# Side-chain replacements in a nanobody against a Streptomyces KOW domain-containing protein

The target was a KOW domain-containing protein from Streptomyces.

Target sequence: MRFRKGDRVTVTNPSRENRTAKGKTGVVVDDGSKSGGLMTVKGIDGRVAEAVRGHRGFYAEELSPAR

Starting nanobody: EVQLVESGGGVVQPGGSLRLSCAASGFFSSIYRVYWYRQAAGIERELIASISTDGRTHYVDSVKGRFTISRDNSENTMYLQMNSLRAEDTGLYYCAASRNVTEGGKNFPKRYWGQGTLVTVSS

All structures and all effects of sequence changes described here were computed predictions, not measurements.

## Candidate 1: p.Arg33Ala

Arg33 in the binder's CDR1 formed salt bridges with target Glu17 and Glu62, hydrogen-bonded to Ser15 and the Gly57 backbone, and lay against target Tyr59. Cutting it back to alanine was predicted to be deleterious. No reliable binding arrangement emerged, probably because a methyl group supplies neither the reach nor the charge for that network.

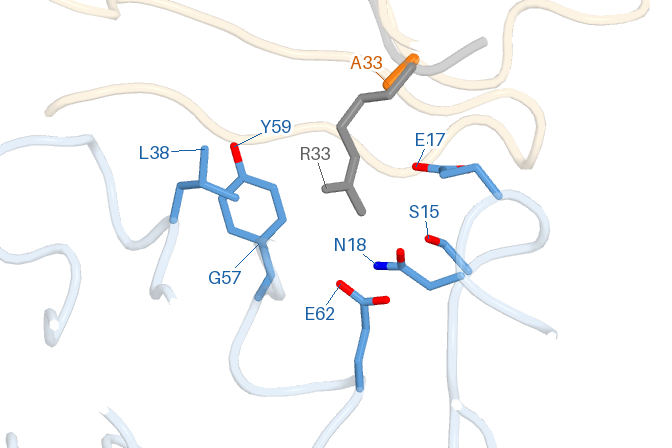
The p.Arg33Ala variant laid onto the earlier pose, with the old side chain gray, the new one orange, and target residues including Ser15, Glu17 and Glu62 blue. Each close-up shows one of several predicted models, with close polar atoms joined by dashes; the text counts only contacts that most of the models share.

## Candidate 2: p.Ser52Asn

In CDR2, asparagine replaced Ser52, a hydrogen-bond partner of target Glu17. The calculation disfavored the change and left the binder's placement uncertain. Although also polar, the larger amide may have fitted poorly where a hydroxyl had sat.

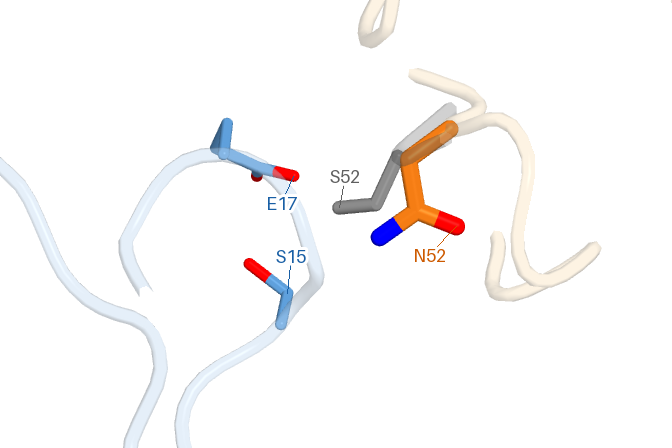
The p.Ser52Asn replacement beside target Ser15 and Glu17.

## Candidate 3: p.Asn100Val and p.Phe108Ile

Two CDR3 residues became branched aliphatics: Asn100, which hydrogen-bonded to the target's Glu17 backbone and touched its Arg56, and Phe108, which rested on target Arg53. The pair was expected to hurt, and no dependable complex was obtained. Losing either the amide or the aromatic face against arginine could have been responsible.

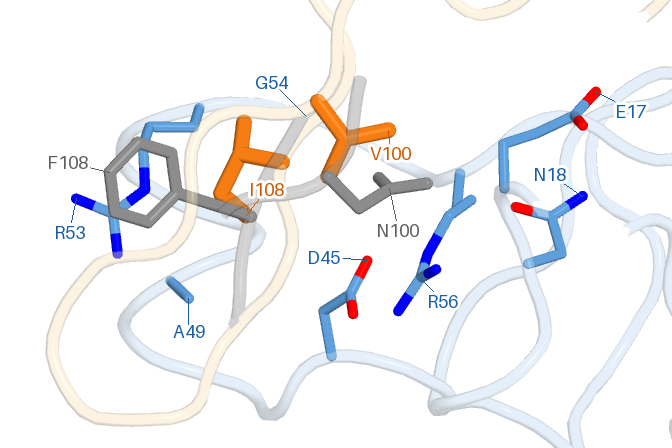
The p.Asn100Val and p.Phe108Ile replacements near target Glu17, Arg53 and Arg56.

## Candidate 4: p.His58Arg and p.Asn100Ala

CDR2 His58, which leaned on target Tyr59 and hydrogen-bonded to target Glu61, became arginine, while alanine removed the amide of binder Asn100. The predicted effect was negative, with no clear docking geometry. Arginine might seem suited to a nearby glutamate, but histidine's compact ring may have mattered more, or the cost lay at position 100.

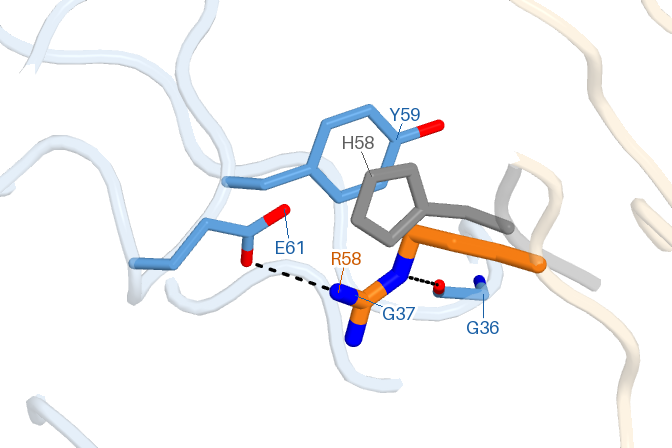
The p.His58Arg replacement with target Tyr59 and Glu61.

## Candidate 5: p.Ile31Glu and p.Tyr59Gly

Both replacements affected peripheral binder residues: Ile31 in CDR1 grazed target Arg16 and Glu17, and Tyr59 in CDR2 grazed target Gly36. The modelled interaction got weaker and the pose became uncertain. Such faint contacts did not explain this, though glycine may have loosened the binder's backbone.

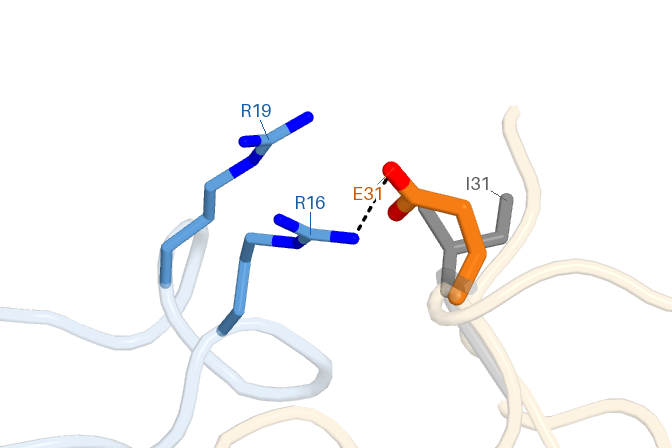
The p.Ile31Glu replacement near target Arg16 and Arg19.

## Candidate 6: p.Arg33Trp and p.Thr53Tyr

Aromatic residues replaced binder Arg33, with its salt bridges, and CDR2 Thr53, which hydrogen-bonded to target Glu17 through both side chain and backbone. This combination was disfavored, and the binder could not be placed with confidence. Tryptophan's lack of charge was a plausible cause, although this candidate did not separate the two changes.

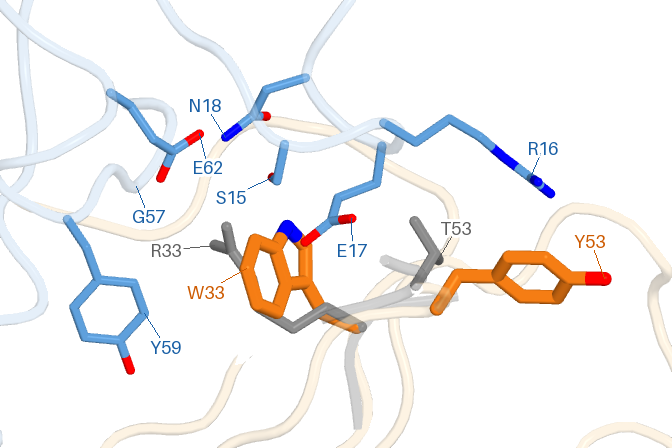
The p.Arg33Trp and p.Thr53Tyr variant laid onto the earlier pose, with target Arg16, Glu17 and Glu62.

## Candidate 7: p.Thr53Tyr and p.Asn107Tyr

The same replacement of Thr53 was paired with tyrosine at CDR3 Asn107, which hydrogen-bonded to target Thr20. Together they were predicted to be beneficial, and this candidate succeeded the starting sequence as the template for further changes.

Binder Tyr53 lay against target Arg16 and kept the backbone bond to Glu17, while Tyr107 only brushed target Asp45 and Arg56. Binder Ile31 settled against target Arg16 and Glu17, and binder Tyr35 against target Leu38, although Ser52 lost its hydrogen bond. The added packing may have outweighed the lost polar contacts.

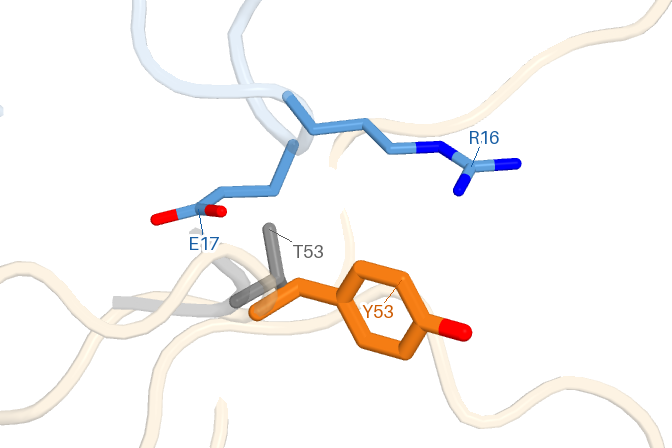
The p.Thr53Tyr replacement beside target Arg16 and Glu17.

## Candidate 8: p.Arg33Ser

Binder Arg33, still bridging target Glu17 and Glu62 in the new template, was changed to serine. The predicted effect was strongly negative, and no trustworthy pose remained. A short polar group apparently could not stand in for a long cationic one.

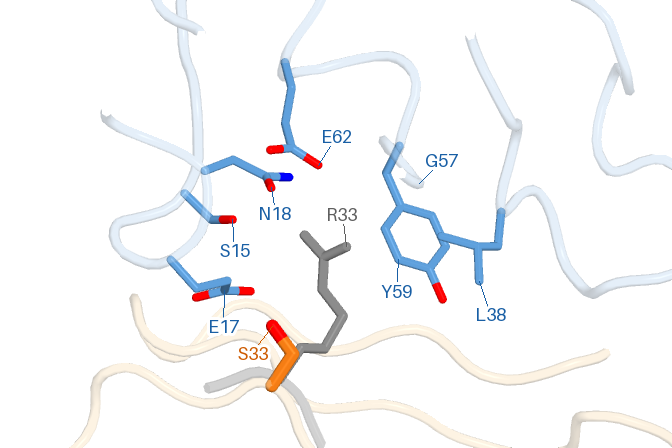
The p.Arg33Ser variant laid onto the earlier pose, with target Ser15, Glu17, Tyr59 and Glu62.

## Candidate 9: p.Asn100Asp and p.Lys106Asp

Two aspartates entered CDR3, where Asn100 rested against target Arg56 and Lys106 only skimmed target Asp45. The calculation favored the pair, and both joined the template.

Asp100 formed a salt bridge with target Arg56 and hydrogen bonds to Thr20 and the Glu17 backbone. Binder Tyr107 also met target Arg56, while Asp106 had no lasting partner. The new bonds may have contributed, but so may a more negative loop facing an arginine-rich surface.

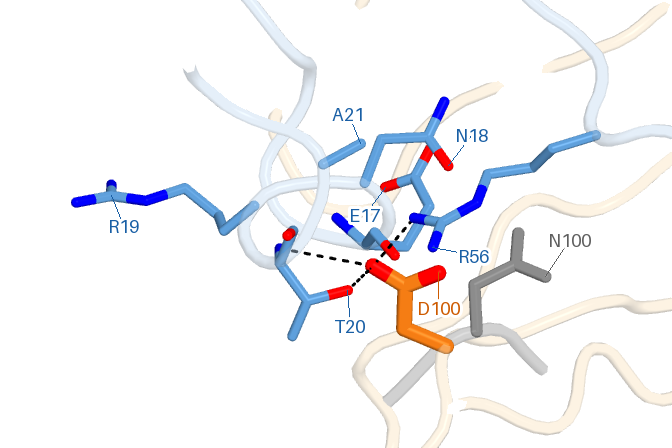
The p.Asn100Asp replacement among target Glu17, Asn18, Thr20 and Arg56.

## Candidate 10: p.Tyr32Asp and p.Pro109Gln

CDR1 Tyr32, in marginal contact with target Glu17, became aspartate, and CDR3 Pro109, which sat against target Arg53, became glutamine. The modelled interaction got stronger, so both were carried forward.

In a shifted pose, Asp32 formed salt bridges with target Arg16 and Arg19, and Gln109 hydrogen-bonded to target Asn18 and the Glu17 backbone. Binder Arg56 paired with target Glu61, and binder Val60 reached target Ser35. In exchange, Ile31 lost its packing and Arg33 its bridge to target Glu62. Better charge and hydrogen-bond matching along target residues 16 to 19 probably paid for those losses.

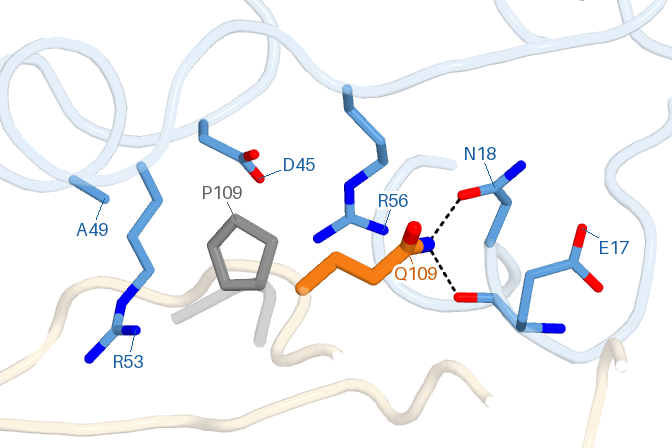
The p.Pro109Gln replacement with target Glu17, Asn18, Arg53 and Arg56.

## Candidate 11: p.Ser50Phe

Phenylalanine replaced CDR2 Ser50, which hydrogen-bonded to target Tyr59. This was expected to hurt badly, and the prediction gave no settled complex. The ring removed a hydroxyl and was probably too bulky for the space.

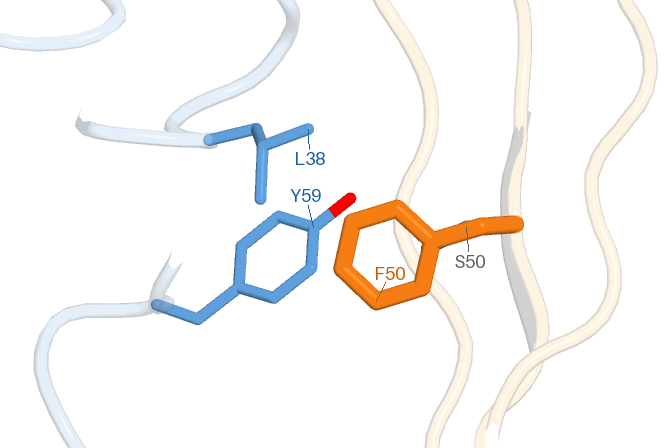
The p.Ser50Phe variant laid onto the earlier pose, beside target Leu38 and Tyr59.

## Candidate 12: p.Asp100Asn

Binder Asp100, then bonded to target Thr20 and salt-bridged to target Arg56, was returned to asparagine. The predicted effect was positive, and this became the template.

Asn100 only lightly touched target Arg16, Glu17 and Arg19. Binder Gln109 moved its packing from target Arg56 to Glu17, binder Arg56 packed against target Glu61, and Phe108 left target Ala49. These contacts did not clearly explain the gain, but the aspartate's salt bridge was evidently dispensable in this background.

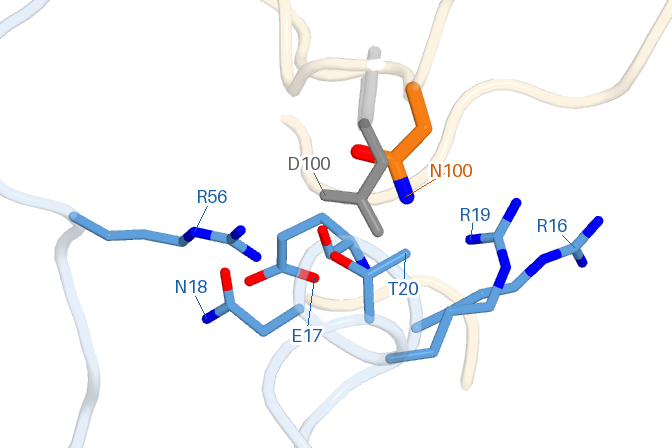
The p.Asp100Asn replacement near target Glu17, Arg19, Thr20 and Arg56.

## Candidate 13: p.Arg33Leu and p.Tyr59His

Leucine replaced binder Arg33, which still engaged target Ser15, Glu17 and Tyr59, and histidine replaced the binder's own Tyr59, at the edge of target Gly36. The pair was predicted to be strongly deleterious, with no credible pose. Losing arginine was the likelier cause, given the single replacements at that position.

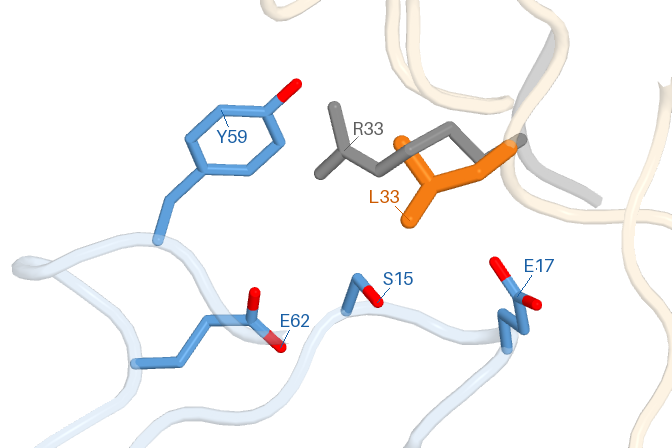
The p.Arg33Leu replacement with target Ser15, Glu17, Tyr59 and Glu62.

## Candidate 14: p.Tyr53Asp and p.Asn100Ala

Binder Tyr53, packed against and hydrogen-bonded to target Arg16, became aspartate, and the lightly engaged Asn100 became alanine. The calculation heavily disfavored this candidate and could not position it reliably. A short carboxylate may have been a poor substitute for a ring alongside arginine, though alanine could have shared the blame.

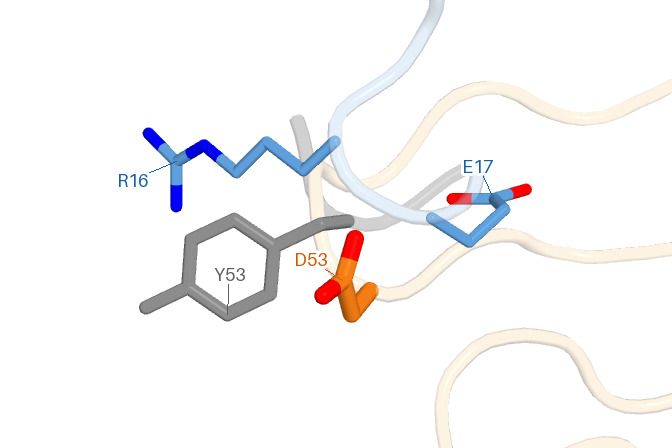
The p.Tyr53Asp replacement beside target Arg16 and Glu17.

## Candidate 15: p.His58Asn and p.Gln109Leu

These replacements altered binder His58, hydrogen-bonded to target Glu61, and Gln109, bonded to target Asn18 and the Glu17 backbone. The modelled interaction got much weaker. Asn58 still touched target Tyr59 and Leu109 lay against target Arg56, but the hydrogen bonds were gone, suggesting that packing alone was insufficient at one or both sites.

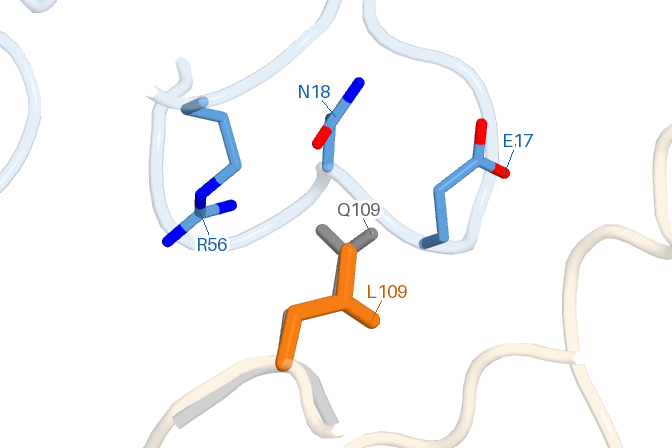
The p.Gln109Leu replacement with target Glu17, Asn18 and Arg56.

## Candidate 16: p.Asp32Tyr and p.Tyr59Asn

Binder Asp32, the partner of target Arg16 and Arg19, reverted to tyrosine, while binder Tyr59, near target Gly36, became asparagine. A large negative effect was predicted.

Tyr32 scarcely reached target Glu17, and Asn59 made no persistent contact. The pose shifted, restoring binder Arg33's bridge to target Glu62 but breaking binder Arg56's to target Glu61. Losing the aspartate's salt bridges seemed the main cost.

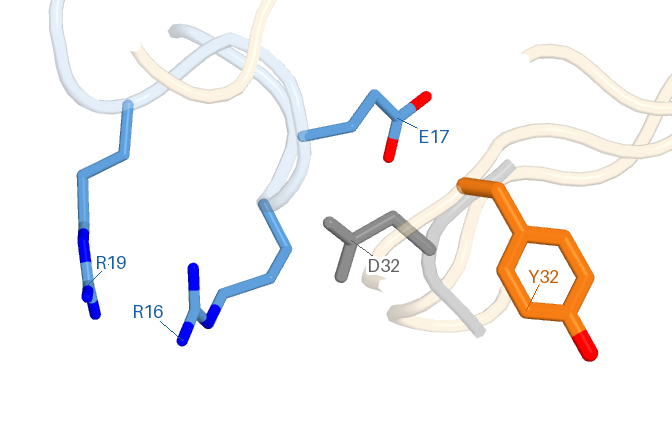
The p.Asp32Tyr replacement near target Arg16, Glu17 and Arg19.

## Candidate 17: p.Asp32Ile and p.Tyr107Leu

Isoleucine replaced the salt-bridging binder Asp32, and leucine replaced Tyr107, by then resting on target Thr20. The pair was expected to hurt substantially. Leu107 kept the Thr20 contact, whereas Ile32 merely grazed target Glu17, and the pose shifted much as in the previous candidate. That again pointed to the missing carboxylate.

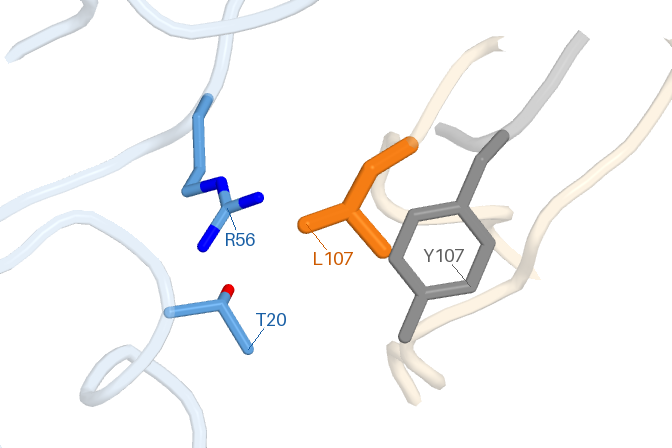
The p.Tyr107Leu replacement, with the old binder laid onto the new pose, beside target Thr20 and Arg56.

## The best design and what the predictions favor

Candidate 12 ranked highest, far above the start, and had a confidently predicted interface. It carried p.Tyr32Asp, p.Thr53Tyr, p.Lys106Asp, p.Asn107Tyr and p.Pro109Gln.

Final nanobody: EVQLVESGGGVVQPGGSLRLSCAASGFFSSIDRVYWYRQAAGIERELIASISYDGRTHYVDSVKGRFTISRDNSENTMYLQMNSLRAEDTGLYYCAASRNVTEGGDYFQKRYWGQGTLVTVSS

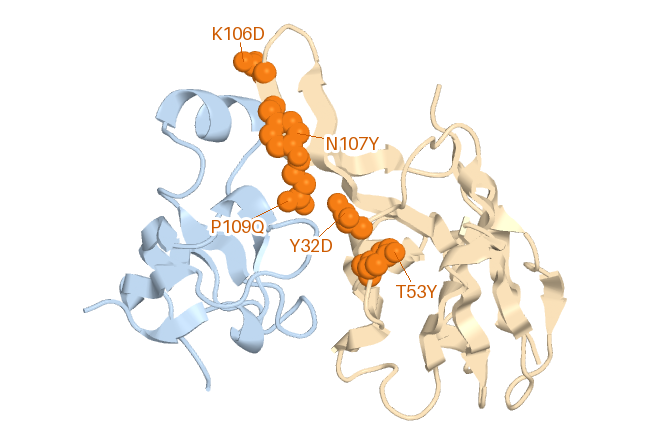
The whole final complex, with the target pale blue, the binder pale orange, and side chains that differ from the start as orange spheres.

The predictions favor a binder that complements the mixed charges of target residues 15 to 19. The clearest preference is arginine at binder position 33, facing target Glu17. Paired replacements also support aspartate at 32 for target Arg16 and Arg19, tyrosine at 53 against Arg16, and glutamine at 109 for Asn18 and the Glu17 backbone. Around target Tyr59 and Glu61, the favored binder offers a small hydroxyl at 50, histidine at 58 and arginine at 56, though the last was never varied.

The calculations argue against replacing binder Arg33, adding bulk at Ser50 or Ser52, or trading the polar groups at 32 and 109 for hydrophobic ones. At position 100 they prefer asparagine in the final background, even though aspartate offered an extra salt bridge.